Designing a nanobody against a RimJ/RimL family acetyltransferase

The target is a RimJ/RimL family protein N-acetyltransferase from Microbacteriaceae: MVRPVTLSSPLLRLDQLLPADAERVYEYCQDPIFERYLHIPWPYQRSDADSFVSGYIPAAWAADSEYTWAVRDPETAQLLGVIGLRLPSASIGYWLGAPHRGHGHIPEAQRLVIEWAFANGVVDTISWQCLEGNMASARSARNAGFTFTGVGPAIQAHRDGTYPPSWHAVLRSSDTREPKDGWPLEQPLGDPPPGADSPAGCG

The starting nanobody binder, numbered sequentially, is: QVQLVESGGGLVRTGGSLRLSCAASGSILKYSPVKWYRQAPGLQREWIATIYFSGSTYYASSVEGRFTGSRENEETVYLYLNNLEPEDTAVYYCEVNSYFEQETYWGQGTQVTVSS

In silico complex, binder last:
Amino acid sequence: MVRPVTLSSPLLRLDQLLPADAERVYEYCQDPIFERYLHIPWPYQRSDADSFVSGYIPAAWAADSEYTWAVRDPETAQLLGVIGLRLPSASIGYWLGAPHRGHGHIPEAQRLVIEWAFANGVVDTISWQCLEGNMASARSARNAGFTFTGVGPAIQAHRDGTYPPSWHAVLRSSDTREPKDGWPLEQPLGDPPPGADSPAGCG
Amino acid sequence: QVQLVESGGGLVRTGGSLRLSCAASGSILKYSPVKWYRQAPGLQREWIATIYFSGSTYYASSVEGRFTGSRENEETVYLYLNNLEPEDTAVYYCEVNSYFEQETYWGQGTQVTVSS
Repeated sequence: MVRPVTLSSPLLRLDQLLPADAERVYEYCQDPIFERYLHIPWPYQRSDADSFVSGYIPAAWAADSEYTWAVRDPETAQLLGVIGLRLPSASIGYWLGAPHRGHGHIPEAQRLVIEWAFANGVVDTISWQCLEGNMASARSARNAGFTFTGVGPAIQAHRDGTYPPSWHAVLRSSDTREPKDGWPLEQPLGDPPPGADSPAGCG
Repeated sequence: QVQLVESGGGLVRTGGSLRLSCAASGSILKYSPVKWYRQAPGLQREWIATIYFSGSTYYASSVEGRFTGSRENEETVYLYLNNLEPEDTAVYYCEVNSYFEQETYWGQGTQVTVSS
């Protein structure tokens, strides 16, 4: 059984979500881009945030079925988003609240979780997916060193019961962490780019 | 072996109502959304509703306002079918992508027949 753990760098603190975080989770999950790219309930309700923060996440830690961290500013403890690792599929997922995007937080959070998971023998291969077109999530995964493996249906049904086209990638513990070729990340200048992050449970 | 079990189907007249249930033991439904589908003869399976553990719901436009989903407890979800029409005749299924089991479960289905 893995005890809850805090992961840290000069940029971020990853620690346990607390009941008080539900307010901010609720606020961040009002972002319309999450409707498009995440499998969360929509419209997102406060009860969804409470169920996620105080119900699912602690139960999943206790069951070793998913490890989810709060992503925090290390100075202020402000909640910026979440990052998680689901087992046994070893699927990594994450999101940031809209004000906190574009500052390198997700690649750093991924590095902390990936290095912890490999160093402690939690898994030796991590998978990643997002709905097709989620450029921000895909750029973050590429920057963390994932190898793109193709387009296929979503592994989980979306809220409307469909399995939309999704991008898939993997990272093995033996792989280099530099960005790799083969990603579908070419985009025209001027497009409003960033989608929501990969599916991580908001609840 | 653990399964989802749908029940509550039957024959009903146009304008009638039925309550379907989706049940499973243990952790299969815990924290996981339950999705309802239906399949009429000769047609593809159609998603109609998602009921989250929190109580939140999401409906296909074809049933919104007539069908209502709710969670009874950790092991049972209901789907209330109101103002039924002959076009609602189908086998109704529930599905769970279980968060804890990380597997997908389907029930065997329950027949709903709406007579004119």

Every structure and binding effect here comes from computation, not measurement.

How does a first trial combining the binder mutations Tyr31 to Phe, Tyr52 to Gly, Ser54 to Glu and Ser56 to Pro look for binding?

Prediction: Poor; binding deteriorates sharply. Originally, Tyr31 lies against the target's Gly55, Tyr56 and Ala59, Tyr52 touches target Pro41, and both serines hydrogen-bond to target Asp48. The variant cannot be placed reliably. Glutamate may repel Asp48, and proline cannot donate a hydrogen bond, but no single mutation can be blamed.

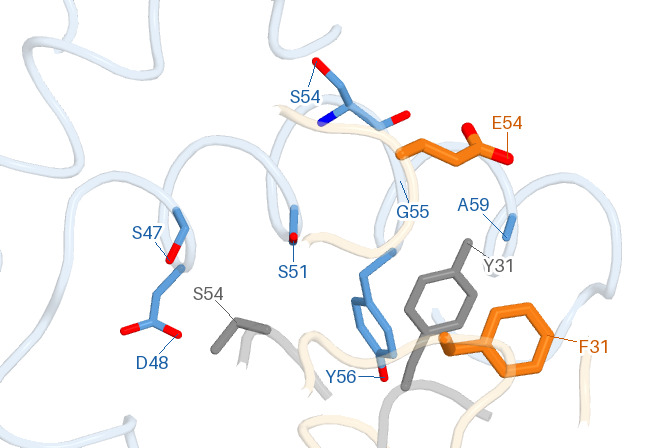
Tyr31 to Phe and Ser54 to Glu near target Tyr56 and Asp48, with old side chains gray, new ones orange and target residues blue. The close-ups each come from a single predicted structure, whose polar contacts are dashed; a bond that most other predictions lack is treated as absent in the text.

Is the Tyr31 to Leu variant predicted to be the better binder?

Prediction: No, far worse. Tyrosine spans Gly55, Tyr56 and Ala59 on a target helix, whereas leucine reaches only Tyr56. The binder's Tyr99 and Phe100 also lose helix contacts, despite gains at its residues 52 and 53. A broad ring probably covers this surface better than a branched chain.

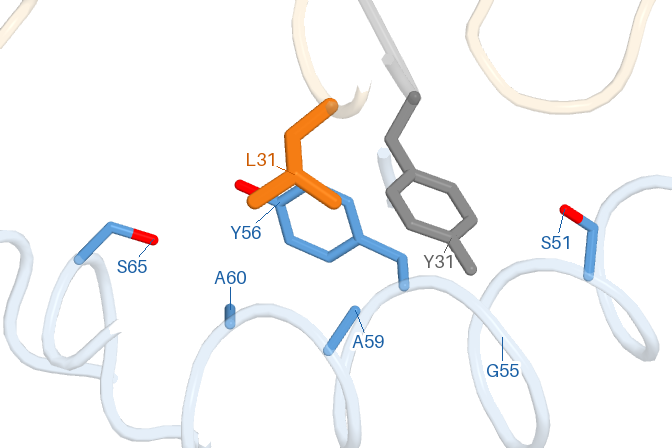
Tyr31 to Leu beside target Gly55, Tyr56 and Ala59.

Would Ser54 to Tyr make the binder better?

Prediction: Probably not; it looks much worse. Serine sits against the target's Asp48 and hydrogen-bonds to it, while the variant finds no dependable binding position. Tyrosine also has a hydroxyl, but probably holds it too far out.

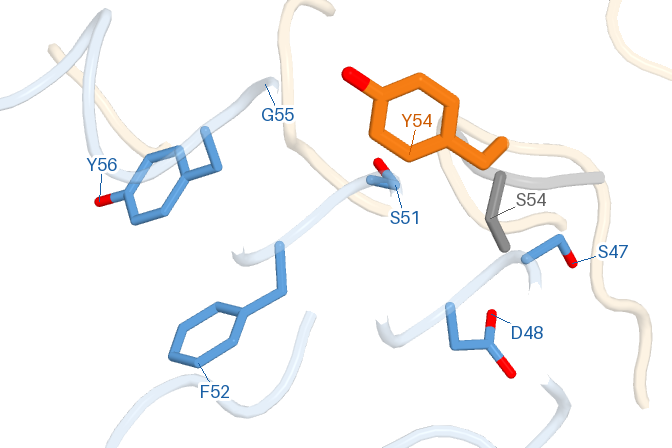
Ser54 to Tyr, overlaid on the earlier pose, near target Asp48 and Ser51.

Does Tyr31 to Trp sacrifice binding strength?

Prediction: No, strength improves. Tryptophan keeps the contacts with target Gly55, Tyr56 and Ala59. The binder's Tyr52 now reaches target Ile40, and its Phe53 reaches target Ser51 and Tyr56, though its Gln102 loses a hydrogen bond to the target's Leu87 backbone. The wider ring plausibly fits the flat patch left by glycine and alanine. This becomes the running best.

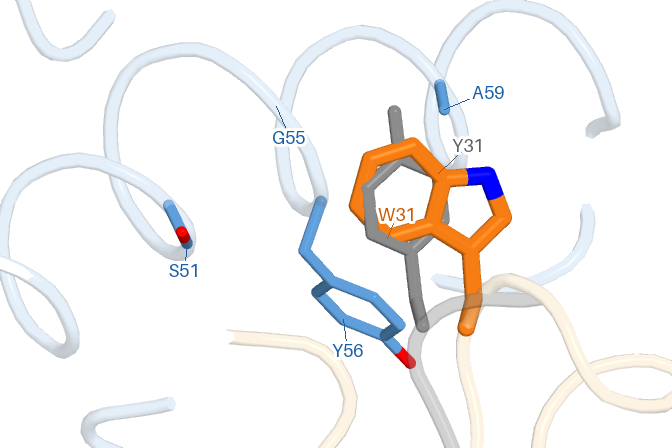
Tyr31 to Trp against target Gly55, Tyr56 and Ala59.

Could Ser54 to Arg weaken the interaction with the target?

Prediction: Yes, it likely weakens it greatly. Serine's hydrogen bond to target Asp48 gives way to an uncertain placement of the whole binder. Arginine can pair with aspartate in principle, but size seems to matter more than charge here.

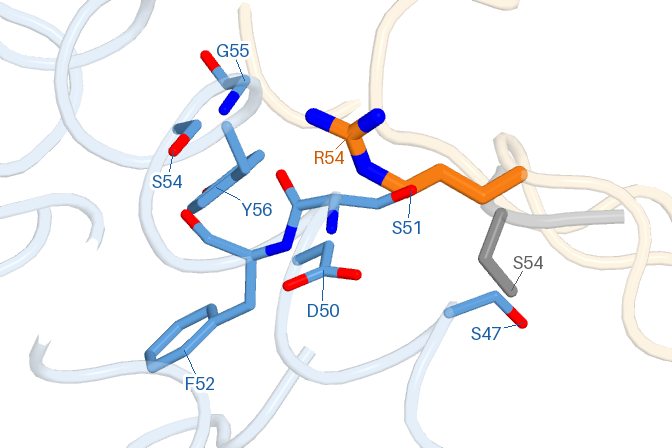
Ser54 to Arg, overlaid on the earlier pose, near target Ser47, Asp50 and Ser51.

Which better describes the Gln102 to Glu variant: a stronger binder than the running best, or a weaker one?

Prediction: A stronger binder. Glutamine, in CDR3, touches the target's Arg86, Leu87 and Pro88 and hydrogen-bonds to the backbone and side chain of Ser89. Glutamate retains all this and adds packing against Ser89. Its charge may suit nearby Arg86 and strengthen the hydrogen bonds it accepts. The mutation joins Trp31 in the running best.

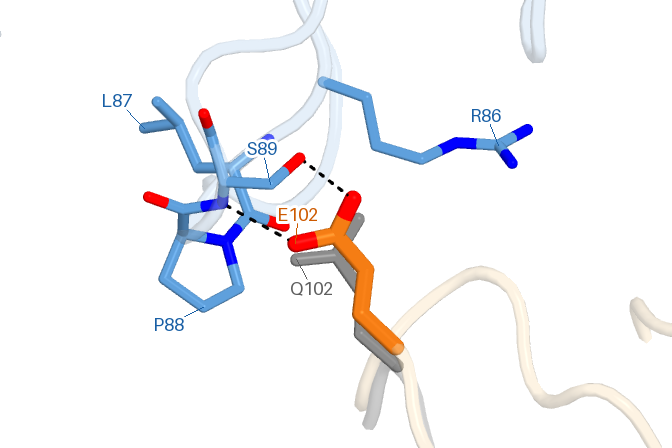
Gln102 to Glu beside target Arg86, Leu87, Pro88 and Ser89.

How does Ser56 to Lys look for binding?

Prediction: Poor; binding falls steeply. This CDR2 serine also hydrogen-bonds to target Asp48, and with lysine the complex has no reliable arrangement. A long, flexible chain apparently cannot replace the short hydroxyl, even with a complementary charge.

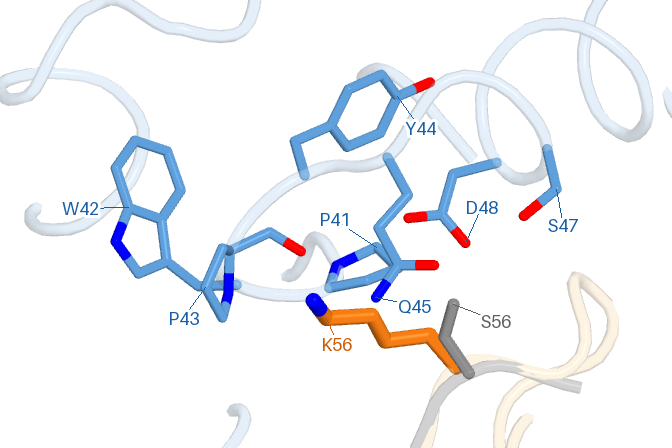
Ser56 to Lys, overlaid on the earlier pose, near target Pro41, Gln45 and Asp48.

Is the Asn97 to Tyr variant predicted to be the better binder?

Prediction: No, worse. Asparagine, in CDR3, touches target Gln156 and hydrogen-bonds to target Tyr163 and the Ala157 backbone. Tyrosine keeps only the Gln156 contact, and the binder's Phe53 loses target Tyr56 and Gly203. A compact amide seems better matched to this polar loop.

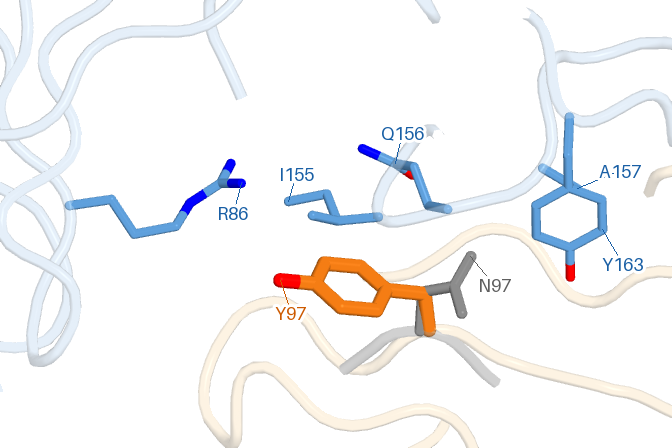
Asn97 to Tyr near target Gln156, Ala157 and Tyr163.

Would Tyr52 to Lys make the binder better?

Prediction: Probably not; it looks far worse. Tyrosine rests on the target's Ile40 and Pro41, and without it no convincing complex emerges. Lysine likely offers this nonpolar patch too little flat surface and an unwelcome charge.

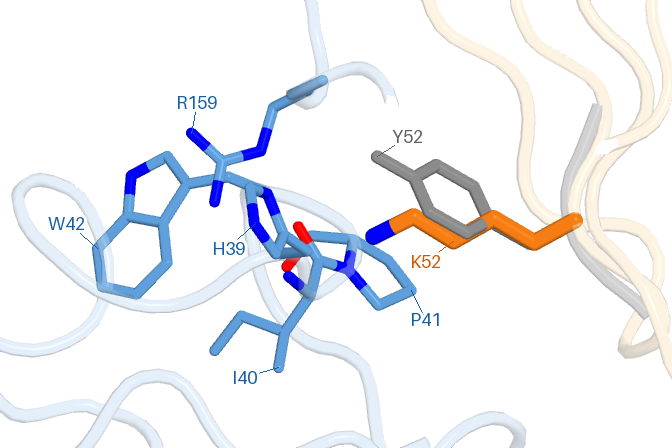
Tyr52 to Lys, overlaid on the earlier pose, near target Ile40, Pro41 and Arg159.

Does combining Pro33 to Thr, Tyr52 to Trp, Phe53 to Tyr and Glu101 to Thr sacrifice binding strength?

Prediction: No, strength improves. Trp52 keeps target Ile40 and Pro41 and adds Arg159. Tyr53 keeps target Ser51 and Tyr56 but loses Gly203. Thr33 and Thr101 graze target Gln156 and Pro88, respectively, where their predecessors had no lasting contact. A few CDR3 contacts disappear, including Asn97's hydrogen bond to target Ala157. The cause of the gain is unclear, and all four mutations enter the running best.

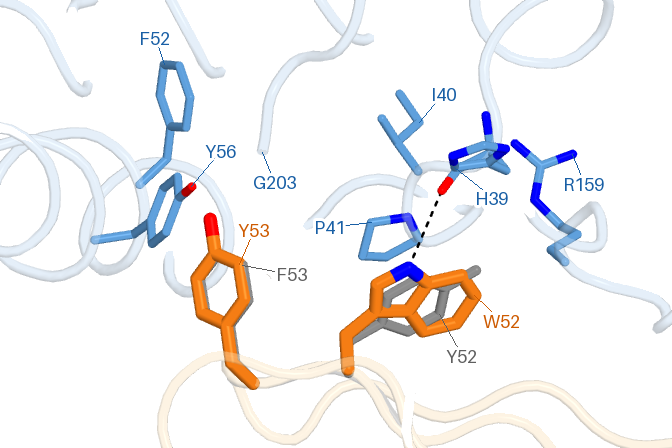
Tyr52 to Trp and Phe53 to Tyr near target Ile40, Pro41, Tyr56 and Arg159.

Could Tyr58 to Leu weaken the interaction with the target?

Prediction: Unlikely; it should stay similar. Tyrosine touches target Arg159 and Asp160, and leucine only Arg159. The binder's Lys35 loses a hydrogen bond to target Ala157, while its Tyr99 gains one to target Arg86 and its Tyr37 meets target Gly161. The ring appears dispensable, but the running best keeps it.

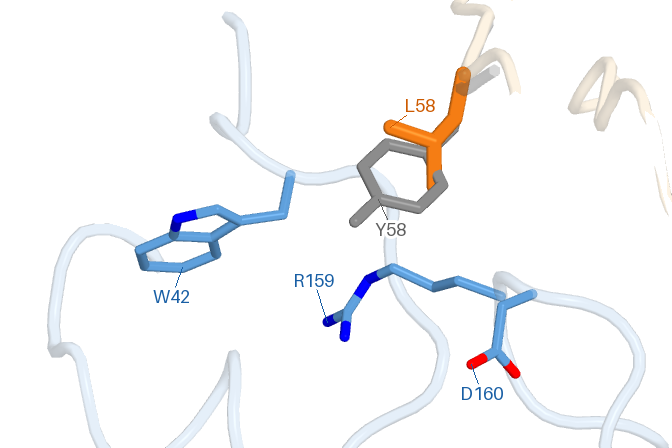
Tyr58 to Leu beside target Arg159 and Asp160.

Which better describes the variant with Trp31 to Tyr, Thr33 to Ile, Tyr53 to Phe and Ser98 to Asn: stronger than the running best, or weaker?

Prediction: A weaker binder. Tyr31 keeps the helix contacts and adds a hydrogen bond to the target's Gly55 backbone. Ile33 meets target His39 instead of Gln156, Phe53 loses target Ser51, and position 98 still makes no persistent contact. The binder's Glu95 loses its hydrogen bond to target Tyr163. Giving up Trp31 may contribute, but this trial cannot separate the causes.

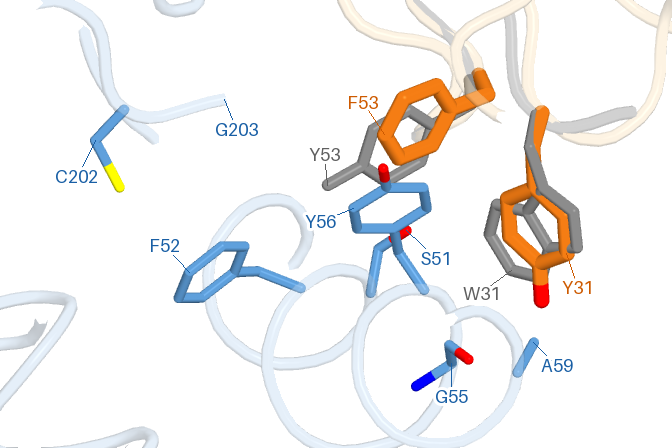
Trp31 to Tyr and Tyr53 to Phe near target Ser51, Gly55, Tyr56 and Ala59.

How does Ser54 to Tyr look for binding in the current running best?

Prediction: Poor; binding deteriorates badly. Here the ring does settle against the target's Pro41, Asp48 and Ser51, but serine's hydrogen bond to Asp48 is gone. Broader contact apparently cannot make up for that close polar fit.

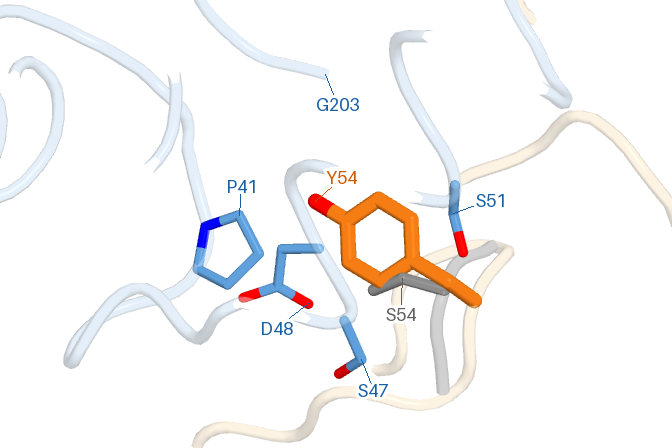
Ser54 to Tyr beside target Pro41, Asp48 and Ser51.

Is the variant with Trp52 to Leu, Ser56 to His, Asn97 to His and Phe100 to Gln predicted to be the better binder?

Prediction: No, much worse. Leu52 keeps target Pro41 but loses Ile40 and Arg159. His56 preserves the hydrogen bond to target Asp48 and adds contacts nearby, while His97 lacks asparagine's current hydrogen bond to target Gln156. Phe100 covers target Tyr56, Ala59, Ala60, Ala63 and Ser65, whereas glutamine reaches only Ser65. Lost aromatic packing is a plausible cause, though no mutation is isolated.

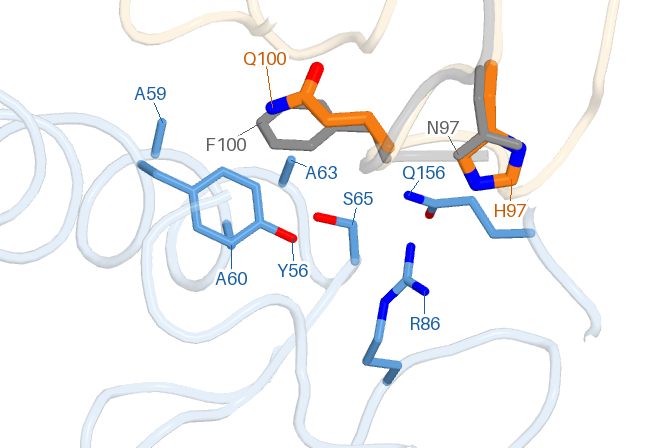
Phe100 to Gln and Asn97 to His near target Tyr56, Ala59, Ser65 and Gln156.

Would Trp52 to Tyr make the binder better?

Prediction: Probably not; it looks unchanged. Tyrosine holds target Ile40 and Pro41 while giving up Arg159. Either ring seems sufficient, suggesting that the earlier gain from four mutations does not depend on tryptophan here. The running best keeps Trp52.

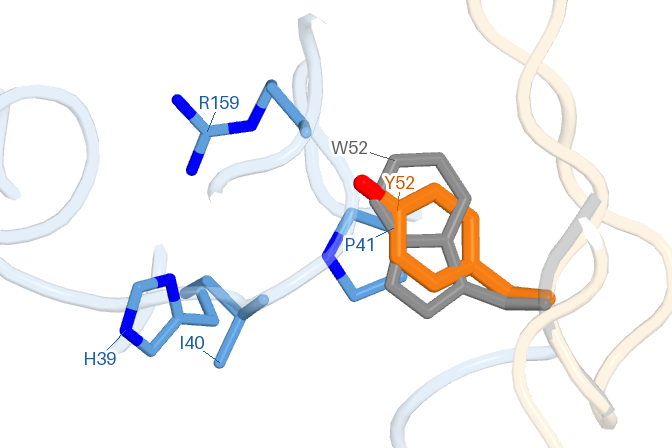
Trp52 to Tyr beside target Ile40, Pro41 and Arg159.

The best design overall carries Trp31, Thr33, Trp52, Tyr53, Thr101 and Glu102, and is predicted to bind far better than the starting nanobody: QVQLVESGGGLVRTGGSLRLSCAASGSILKWSTVKWYRQAPGLQREWIATIWYSGSTYYASSVEGRFTGSRENEETVYLYLNNLEPEDTAVYYCEVNSYFTEETYWGQGTQVTVSS

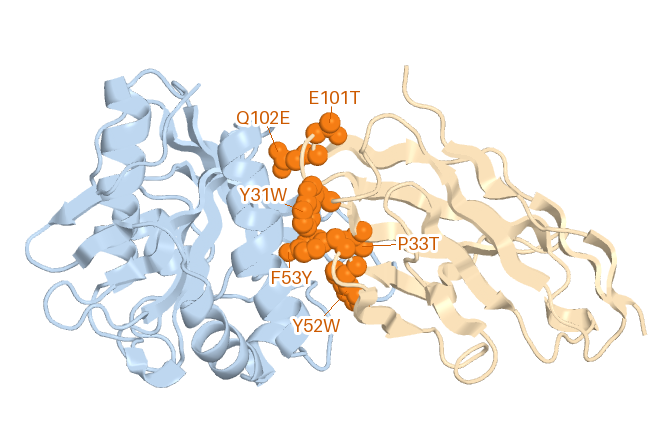
The final complex, with the target pale blue, the binder pale orange and side chains differing from the start as orange spheres.

What does this target want? The predictions favor aromatic rings on its nonpolar patches: tryptophan at binder position 31 against the Gly55, Tyr56 and Ala59 helix face, and tyrosine or tryptophan at 52 against Ile40 and Pro41. Binder Tyr53 and Phe100 also cover the helix, though neither is tested alone.

At the polar sites, they favor serines at binder positions 54 and 56 for target Asp48, asparagine at 97 for the Gln156 loop, and glutamate at 102 beside target Arg86 and Ser89. The binder's Lys35, Trp47, Thr50 and Glu95 engage the target's Ala157 to Tyr163 stretch but are never varied, while position 58 tolerates leucine.

The predictions argue against bulky residues at binder position 54, lysine at 52 or 56, leucine at 31 and tyrosine at 97.